Biochemist: The target is large ribosomal subunit protein uL18 from Fibrobacterota.

Target sequence: MTAIAKKRIQSRIARHERVRKSVVGTAECPRLAVRRSLSHMVAQIIDDENNKSLVQLTTTAKEFQAKFGEMTKSEQSKQLGIQIAEVAKSKGIESVVFDRGGYIYHGRVQALAEGAREGGLKF

Starting minibinder: HHHPLTDESVINIVSFAINTAIDIYDDYLESGQSGEDRREAREGVTAAIEIAVETIEAARRRQ

This is the structural model for those sequences.
């Protein structure tokens, strides 16, 4: 096998691993996927093994804003993390793989992850 | 060893995105409906859809 052919195989594997960097959940360790807008966060827990969405929460929900709307966006993100952890645990989910959606681990994304850990999710 | 992506799977994933998008639109209707409110609603709906599309596309590649 030529050095060029080996490099192409390795490059394809690396691209596949970067596609897998969209992080793959399982039934026992589903994927906690997050996205953010300017003011809000969207979070879901997804079982990629069985191709099912299990939980979804947003900071836009009326009940969420009634409780936490006066907090900073980072604190609201932390509270969303706590809430999604609570719902996940009620469904028997204790561990997740965190999918930061191509965002850097910073600000509201980090706050959500910290809240999810505080609420008892392991990752 | 992933399970197949079925019609039920796709419907489930898309339904969660639609329910999220509806909740975001309802929040916009209860807001001041400013240009900023509209932009936030559009971005939130887009985010919900992106999660679903990414999930389905990744599952398709695993099939």
């Amino acid at each position: 096998m030529t050095a060029i052919a080996k490099k192409r195989i390795q490059s394809r594997i690396a691209r596949h691993e970067r596609v897998r960097k969209s992080v793959v959940g399982t039934a026992e360790c589903p994927r906690l996927a997050v996205r953010r807008s300017l003011s809000h966060m969207v979070a879901q827990i997804i079982d990629d093994e069985n191709n099912k969405s299990l939980v979804q929460l947003t900071t836009t929900a009326k009940e969420f804003q009634a409780k936490f709307g006066e907090m900073t966006k980072s604190e609201q993100s932390k509270q969303l993390g706590i809430q999604i952890a609570e719902v996940a645990k009620s469904k028997g989910i204790e561990s997740v793989v965190f999918d930061r959606g191509g965002y850097i681990y910073h600000g509201r994304v980090q706050a959500l992850a910290e809240g999810a850990r505080e609420g008892g999710l392991k990752f | 060893h992933h399970h197949p992506l079925t019609d039920e799977s796709v419907i489930n994933i898309v339904s969660f995105a639609i329910n999220t998008a509806i909740d975001i639109y309802d929040d916009y209707l209860e807001s001041g409906q400013s240009g900023e409110d509209r932009r936030e609603a559009r971005e939130g709906v887009t985010a919900a859809i992106e999660i679903a599309v990414e999930t389905i596309e990744a599952a398709r590649r695993r099939q």

Structural biologist: All structures and binding changes here are computed predictions, not measurements.

Biochemist: Thr55, in the binder's second helix, hydrogen-bonds to target Arg31. Does T55I weaken or strengthen the association?

Structural biologist: It is predicted to weaken it greatly, and no reliable bound arrangement emerges. Isoleucine lacks threonine's hydroxyl, so it probably leaves the arginine without a polar partner.

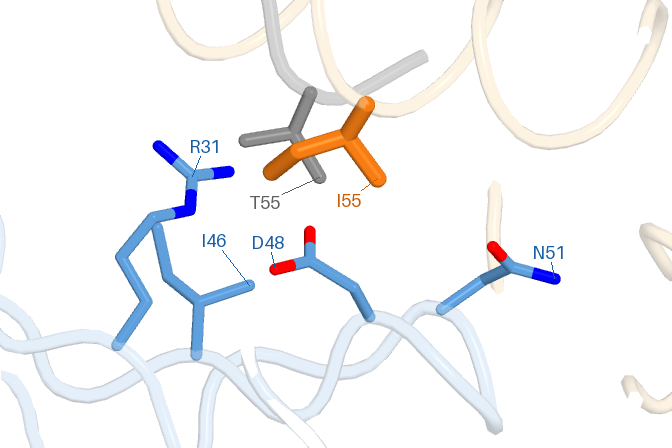
T55I near target Arg31, Ile46 and Asp48, with the old side chain gray, the new one orange and target residues blue. Throughout, dashed lines are the polar contacts of just the one model drawn; some don't hold up in repeat predictions, and the text doesn't count them.

Biochemist: Neighboring Glu54 forms a salt bridge with target Arg35 but lies near the target's negative Asp99. Estimate whether E54L improves, impairs or maintains predicted binding.

Structural biologist: It is expected to maintain binding and is not kept. Leucine rests against target His16, and its backbone hydrogen-bonds to Arg20. These contacts and relief from repulsion may offset the lost salt bridge.

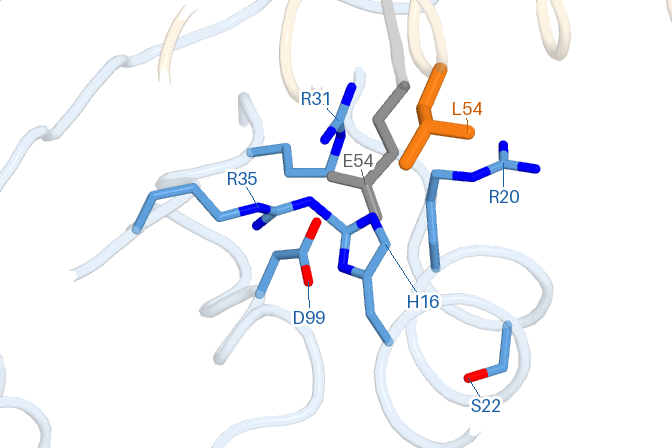
E54L with target His16, Arg20, Arg35 and Asp99.

Biochemist: Leu5, in the binder's opening loop, sits against target Asn51. Would L5F compromise the binder's hold?

Structural biologist: Yes, severely in the prediction, which cannot place the binder with confidence. The rigid aromatic ring may not fit where leucine does.

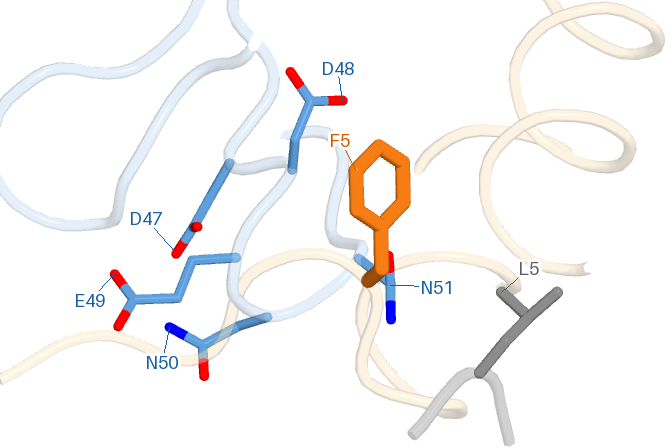
L5F overlaid on the earlier design's pose, near target Glu49, Asn50 and Asn51.

Biochemist: Does L5Q, at that same contact, weaken or strengthen the association?

Structural biologist: It sharply weakens the predicted association, again leaving the placement uncertain. Since aromatic and polar replacements both suffer, the site seems to need leucine's shape as well as its hydrophobicity.

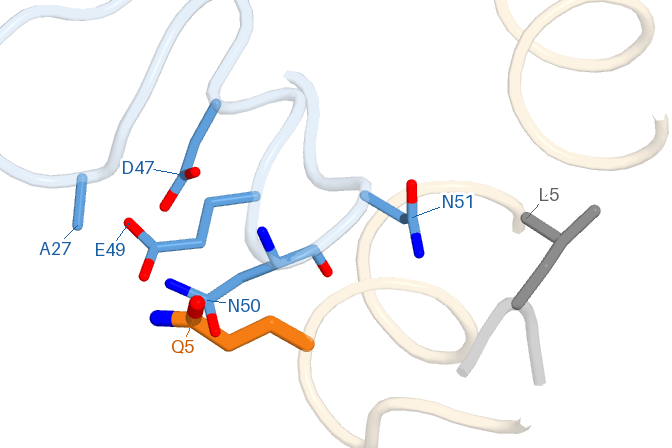
L5Q overlaid on the earlier design's pose, near target Ala27, Asp47 and Asn51.

Biochemist: Asn12, in the binder's first helix, hydrogen-bonds to the backbone of target Ser53. What is your estimate for N12Y?

Structural biologist: It is expected to impair binding. There is no dependable complex to inspect, but tyrosine is probably too long to reproduce the short amide's bond.

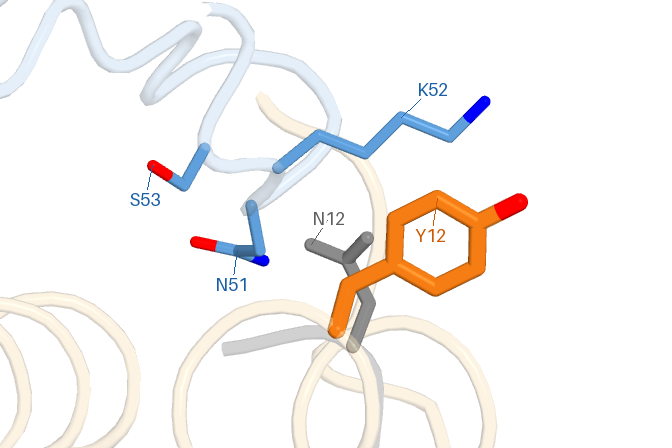
N12Y with target Asn51, Lys52 and Ser53.

Biochemist: One variant combines H3E and A58Y. Binder His3, in the loop, makes backbone hydrogen bonds with target Glu49 and Asn51, touches Glu49 and Asn50, and hydrogen-bonds to Asn50. Ala58, in the second helix, has no consistent contact. Would the pair compromise the hold?

Structural biologist: Unlikely; the hold is predicted to tighten, and this becomes the running best. Glu3 keeps the backbone bonds and the packing against target Asn50, while Tyr58 reaches target Arg20 and Val24. The ring plausibly covers their nonpolar parts, though neither mutation can be credited alone.

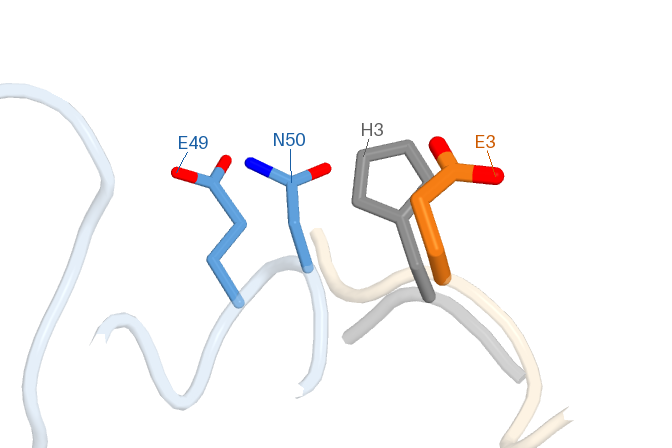
H3E with target Glu49 and Asn50.

Biochemist: Ile24, in the binder's first helix, leans on target Thr60 in the starting design. Does I24L weaken or strengthen the association?

Structural biologist: It weakens it greatly in the model, with no convincing docked position. The side chains are equal in size, so the position of the branch may matter.

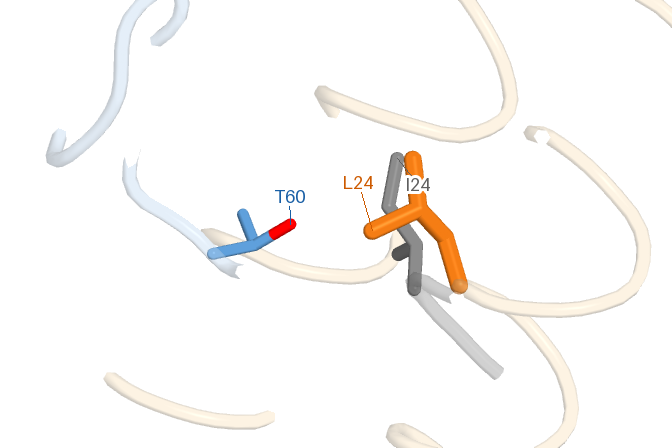
I24L overlaid on the earlier design's pose, beside target Thr60.

Biochemist: Phe16, on that helix, lies across target Ser53, Leu54, Val55 and Gln56. Estimate the effect of F16T.

Structural biologist: Predicted binding is impaired. Threonine reaches only Ser53 and Gln56 of that stretch. Binder Glu43 gains a hydrogen bond to the backbone of target Ser39, apparently without compensating.

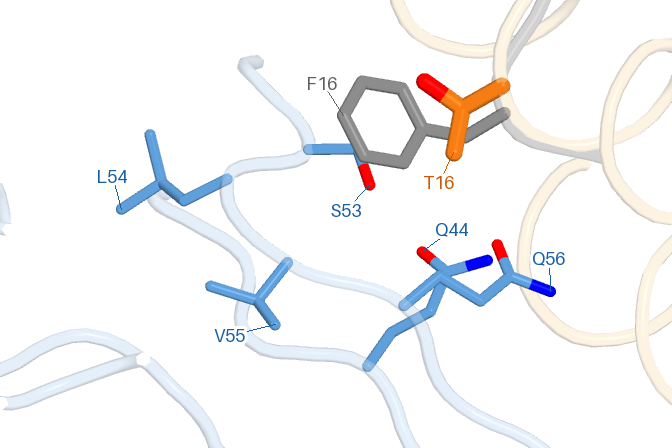
F16T with target Ser53, Leu54, Val55 and Gln56.

Biochemist: Would replacing the same ring through F16V compromise the hold?

Structural biologist: Yes, that is the prediction. Valine also touches just target Ser53 and Gln56. Binder Glu43 gains bonds to target Ser39, while binder Glu3 slips off target Asn50. Valine is nonpolar, so threonine's hydroxyl is unlikely to be the whole explanation.

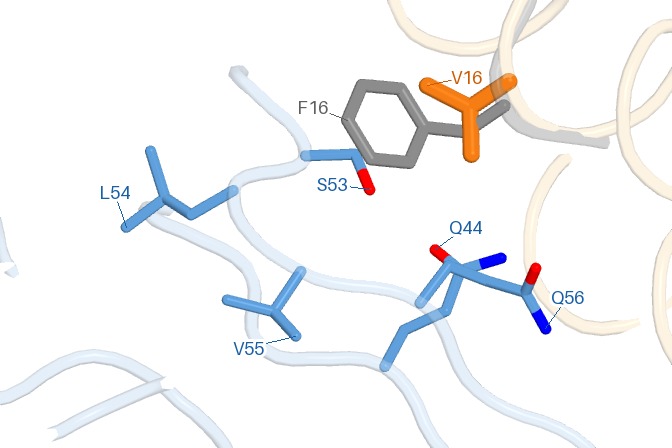
F16V with target Ser53, Leu54, Val55 and Gln56.

Biochemist: Binder Thr55 bonds to target Arg31, and binder Tyr58 covers target Arg20 and Val24. Do T55I and Y58A together weaken or strengthen the association?

Structural biologist: They are predicted to weaken it greatly, and no trustworthy complex forms. T55I is already very damaging alone, so this says little about the tyrosine's worth.

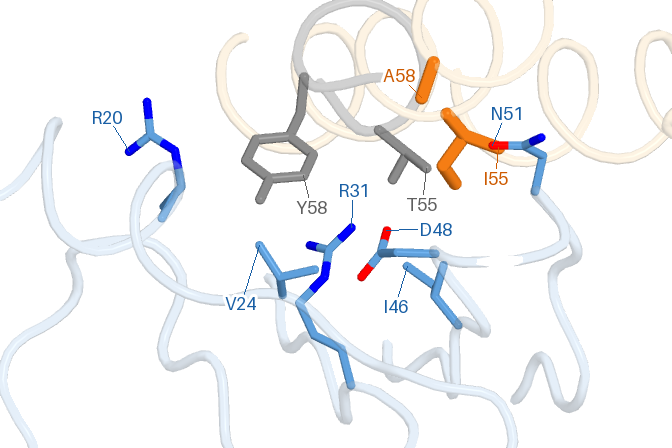
T55I and Y58A with target Arg20, Val24 and Arg31.

Biochemist: F16A removes the binder's ring from target Ser53 through Gln56, leaving a methyl group. Is it expected to improve, impair or maintain binding?

Structural biologist: It is predicted to improve binding and joins the running best. Alanine touches only target Gln56, and binder Thr20 loses its hydrogen bond and packing with that residue. The contacts do not explain the gain. Alanine's strong preference for helices, which threonine and valine lack, may contribute.

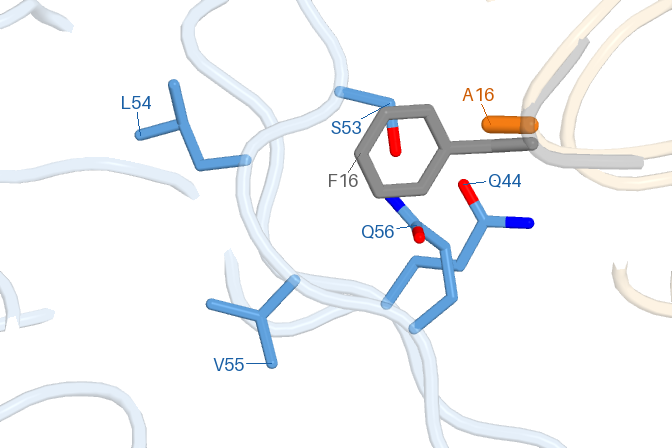
F16A with target Gln44, Ser53 and Gln56.

Biochemist: His2, in the binder's loop, only grazes target Glu49. Would H2S compromise the hold?

Structural biologist: Yes, the modelled hold loosens. Serine does settle against that glutamate, so the contacts offer no clear reason.

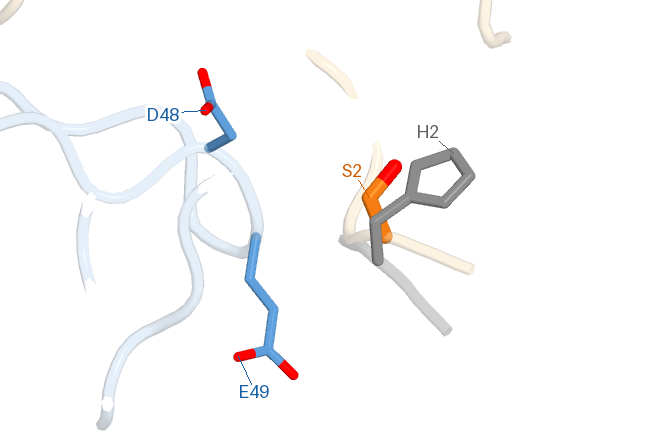
H2S with target Asp48 and Glu49.

Biochemist: Asp27, in the binder's first helix, now rests against target Ala61 and Lys62. Does D27H weaken or strengthen the association?

Structural biologist: It greatly strengthens the predicted association and is carried into the running best. Histidine hydrogen-bonds to the backbone of target Thr60 and lies against Thr60 and Gln65. Its ring probably supplies both reach and packing surface. Elsewhere, binder Ala47 loses touch with target Val42, and binder Glu54 no longer sits near the like charge of target Asp99.

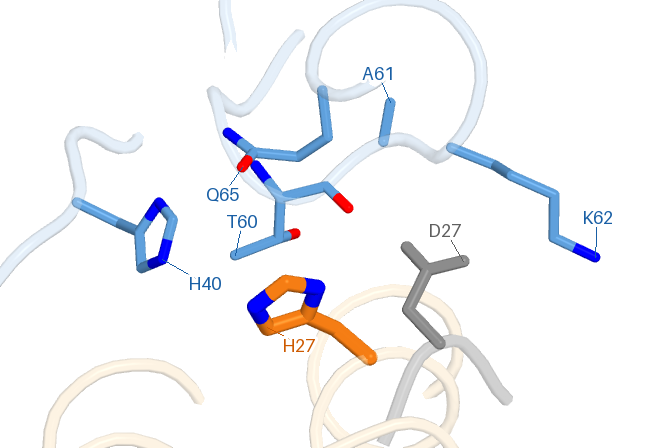
D27H with target Thr60, Ala61, Lys62 and Gln65.

Biochemist: In the binder's second helix, Ala47 contacts target Arg35, and Ala48 brushes target Val42. Estimate the effect of A47Q with A48Y.

Structural biologist: Computed binding is much impaired. Gln47 meets target Arg35 and Val42. Tyr48 spreads over target Val42, Gln44, Gln56 and Thr58 and bonds to the backbones of Ala43 and Leu57. Binder Glu30 gains packing with target Lys62, while binder Asn12 loses it with target Lys52. The added contacts do not explain the decline; perhaps the bulk disturbs how the helix sits.

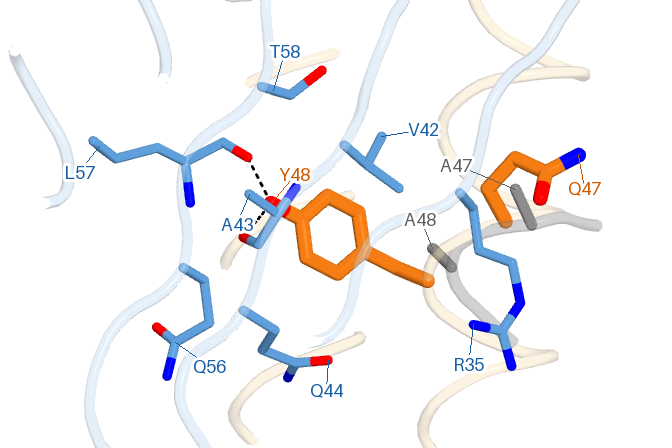
A47Q and A48Y with target Arg35, Val42, Gln44 and Gln56.

Biochemist: Binder Ala16 touches target Gln56, and Ala59, in the second helix, hardly reaches target Asn51. Would A16L with A59E compromise the hold?

Structural biologist: Yes, a large loss is expected. Leu16 contacts target Ser53, and Glu59 contacts target Asn51. Among other shifts, binder Thr20 regains its bond to target Gln56, but binder Tyr58 leaves target Val24. Bulk at 16 or charge at 59 could be responsible; the pair cannot tell us which.

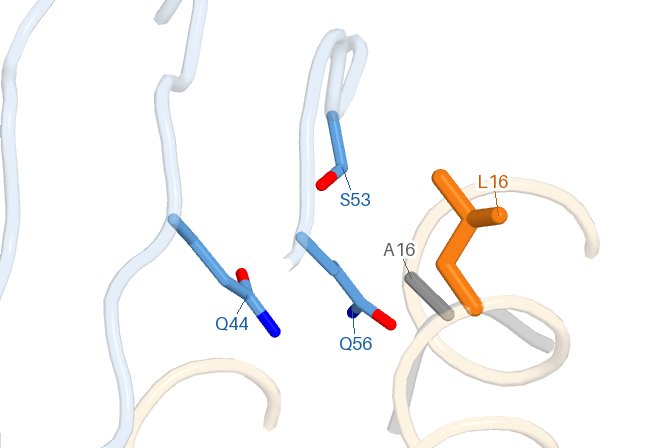
A16L with target Gln44, Ser53 and Gln56.

Biochemist: Does A16T, replacing that alanine beside target Gln56, weaken or strengthen the association?

Structural biologist: It is predicted to do neither, so alanine stays. Threonine touches target Ser53 and Gln56. Binder Ser9 and Thr20 gain hydrogen bonds, while binder Glu30 loses its salt bridge to target Lys62 and binder Ile51 leaves target Gln44. These changes may cancel. Threonine compares less well with alanine before D27H, so its effect seems to depend on context.

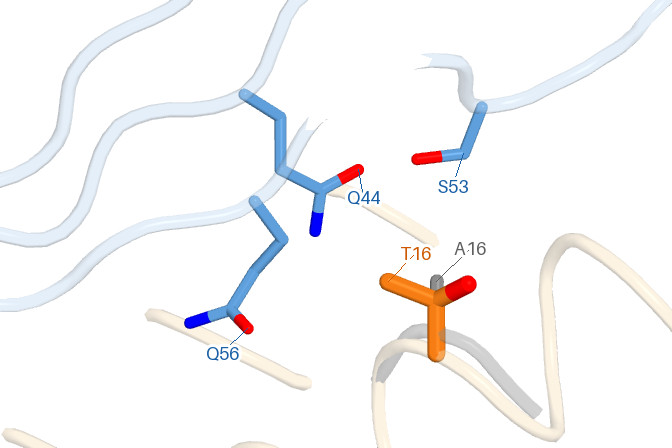
A16T with target Gln44, Ser53 and Gln56.

Biochemist: Which design is best overall?

Structural biologist: The one carrying H3E, F16A, D27H and A58Y. It is predicted to bind far better than the start, with a confidently modelled interface.

Its sequence is: HHEPLTDESVINIVSAAINTAIDIYDHYLESGQSGEDRREAREGVTAAIEIAVETIEYARRRQ

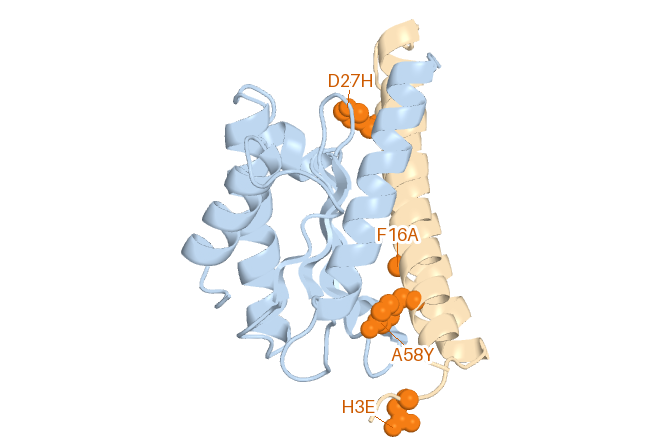
The final complex, with the target pale blue, the binder pale orange and the mutated side chains as orange spheres.

Biochemist: What does this target want from a binder?

Structural biologist: The predictions favor polar groups that meet the target's exposed backbone: binder Asn12 at target Ser53, His27 at target Thr60, and Glu40 and Glu43 at the target loop around Leu38. The target's arginines suit acidic or hydroxyl partners. Binder Glu50 pairs with Arg12 and Arg35, and binder Thr55 with Arg31. Binder Glu54 pairs with target Arg20 and Arg31, though leucine is tolerated there in the starting design.

For packing, they favor binder Leu5 beside target Asn51, with the loop's backbone bonds intact, and isoleucine retained at 24. Binder Tyr58 over target Arg20 and Val24 is supported only together with Glu3. At binder position 16, alanine does well, and threonine matches it once His27 is present.

They argue against removing the binder's hydroxyl at 55, reshaping Leu5 or Ile24, placing serine at 2 or tyrosine at 12, enlarging 47 and 48 together, or pairing Leu16 with Glu59. Touching more of this target does not by itself improve predicted binding.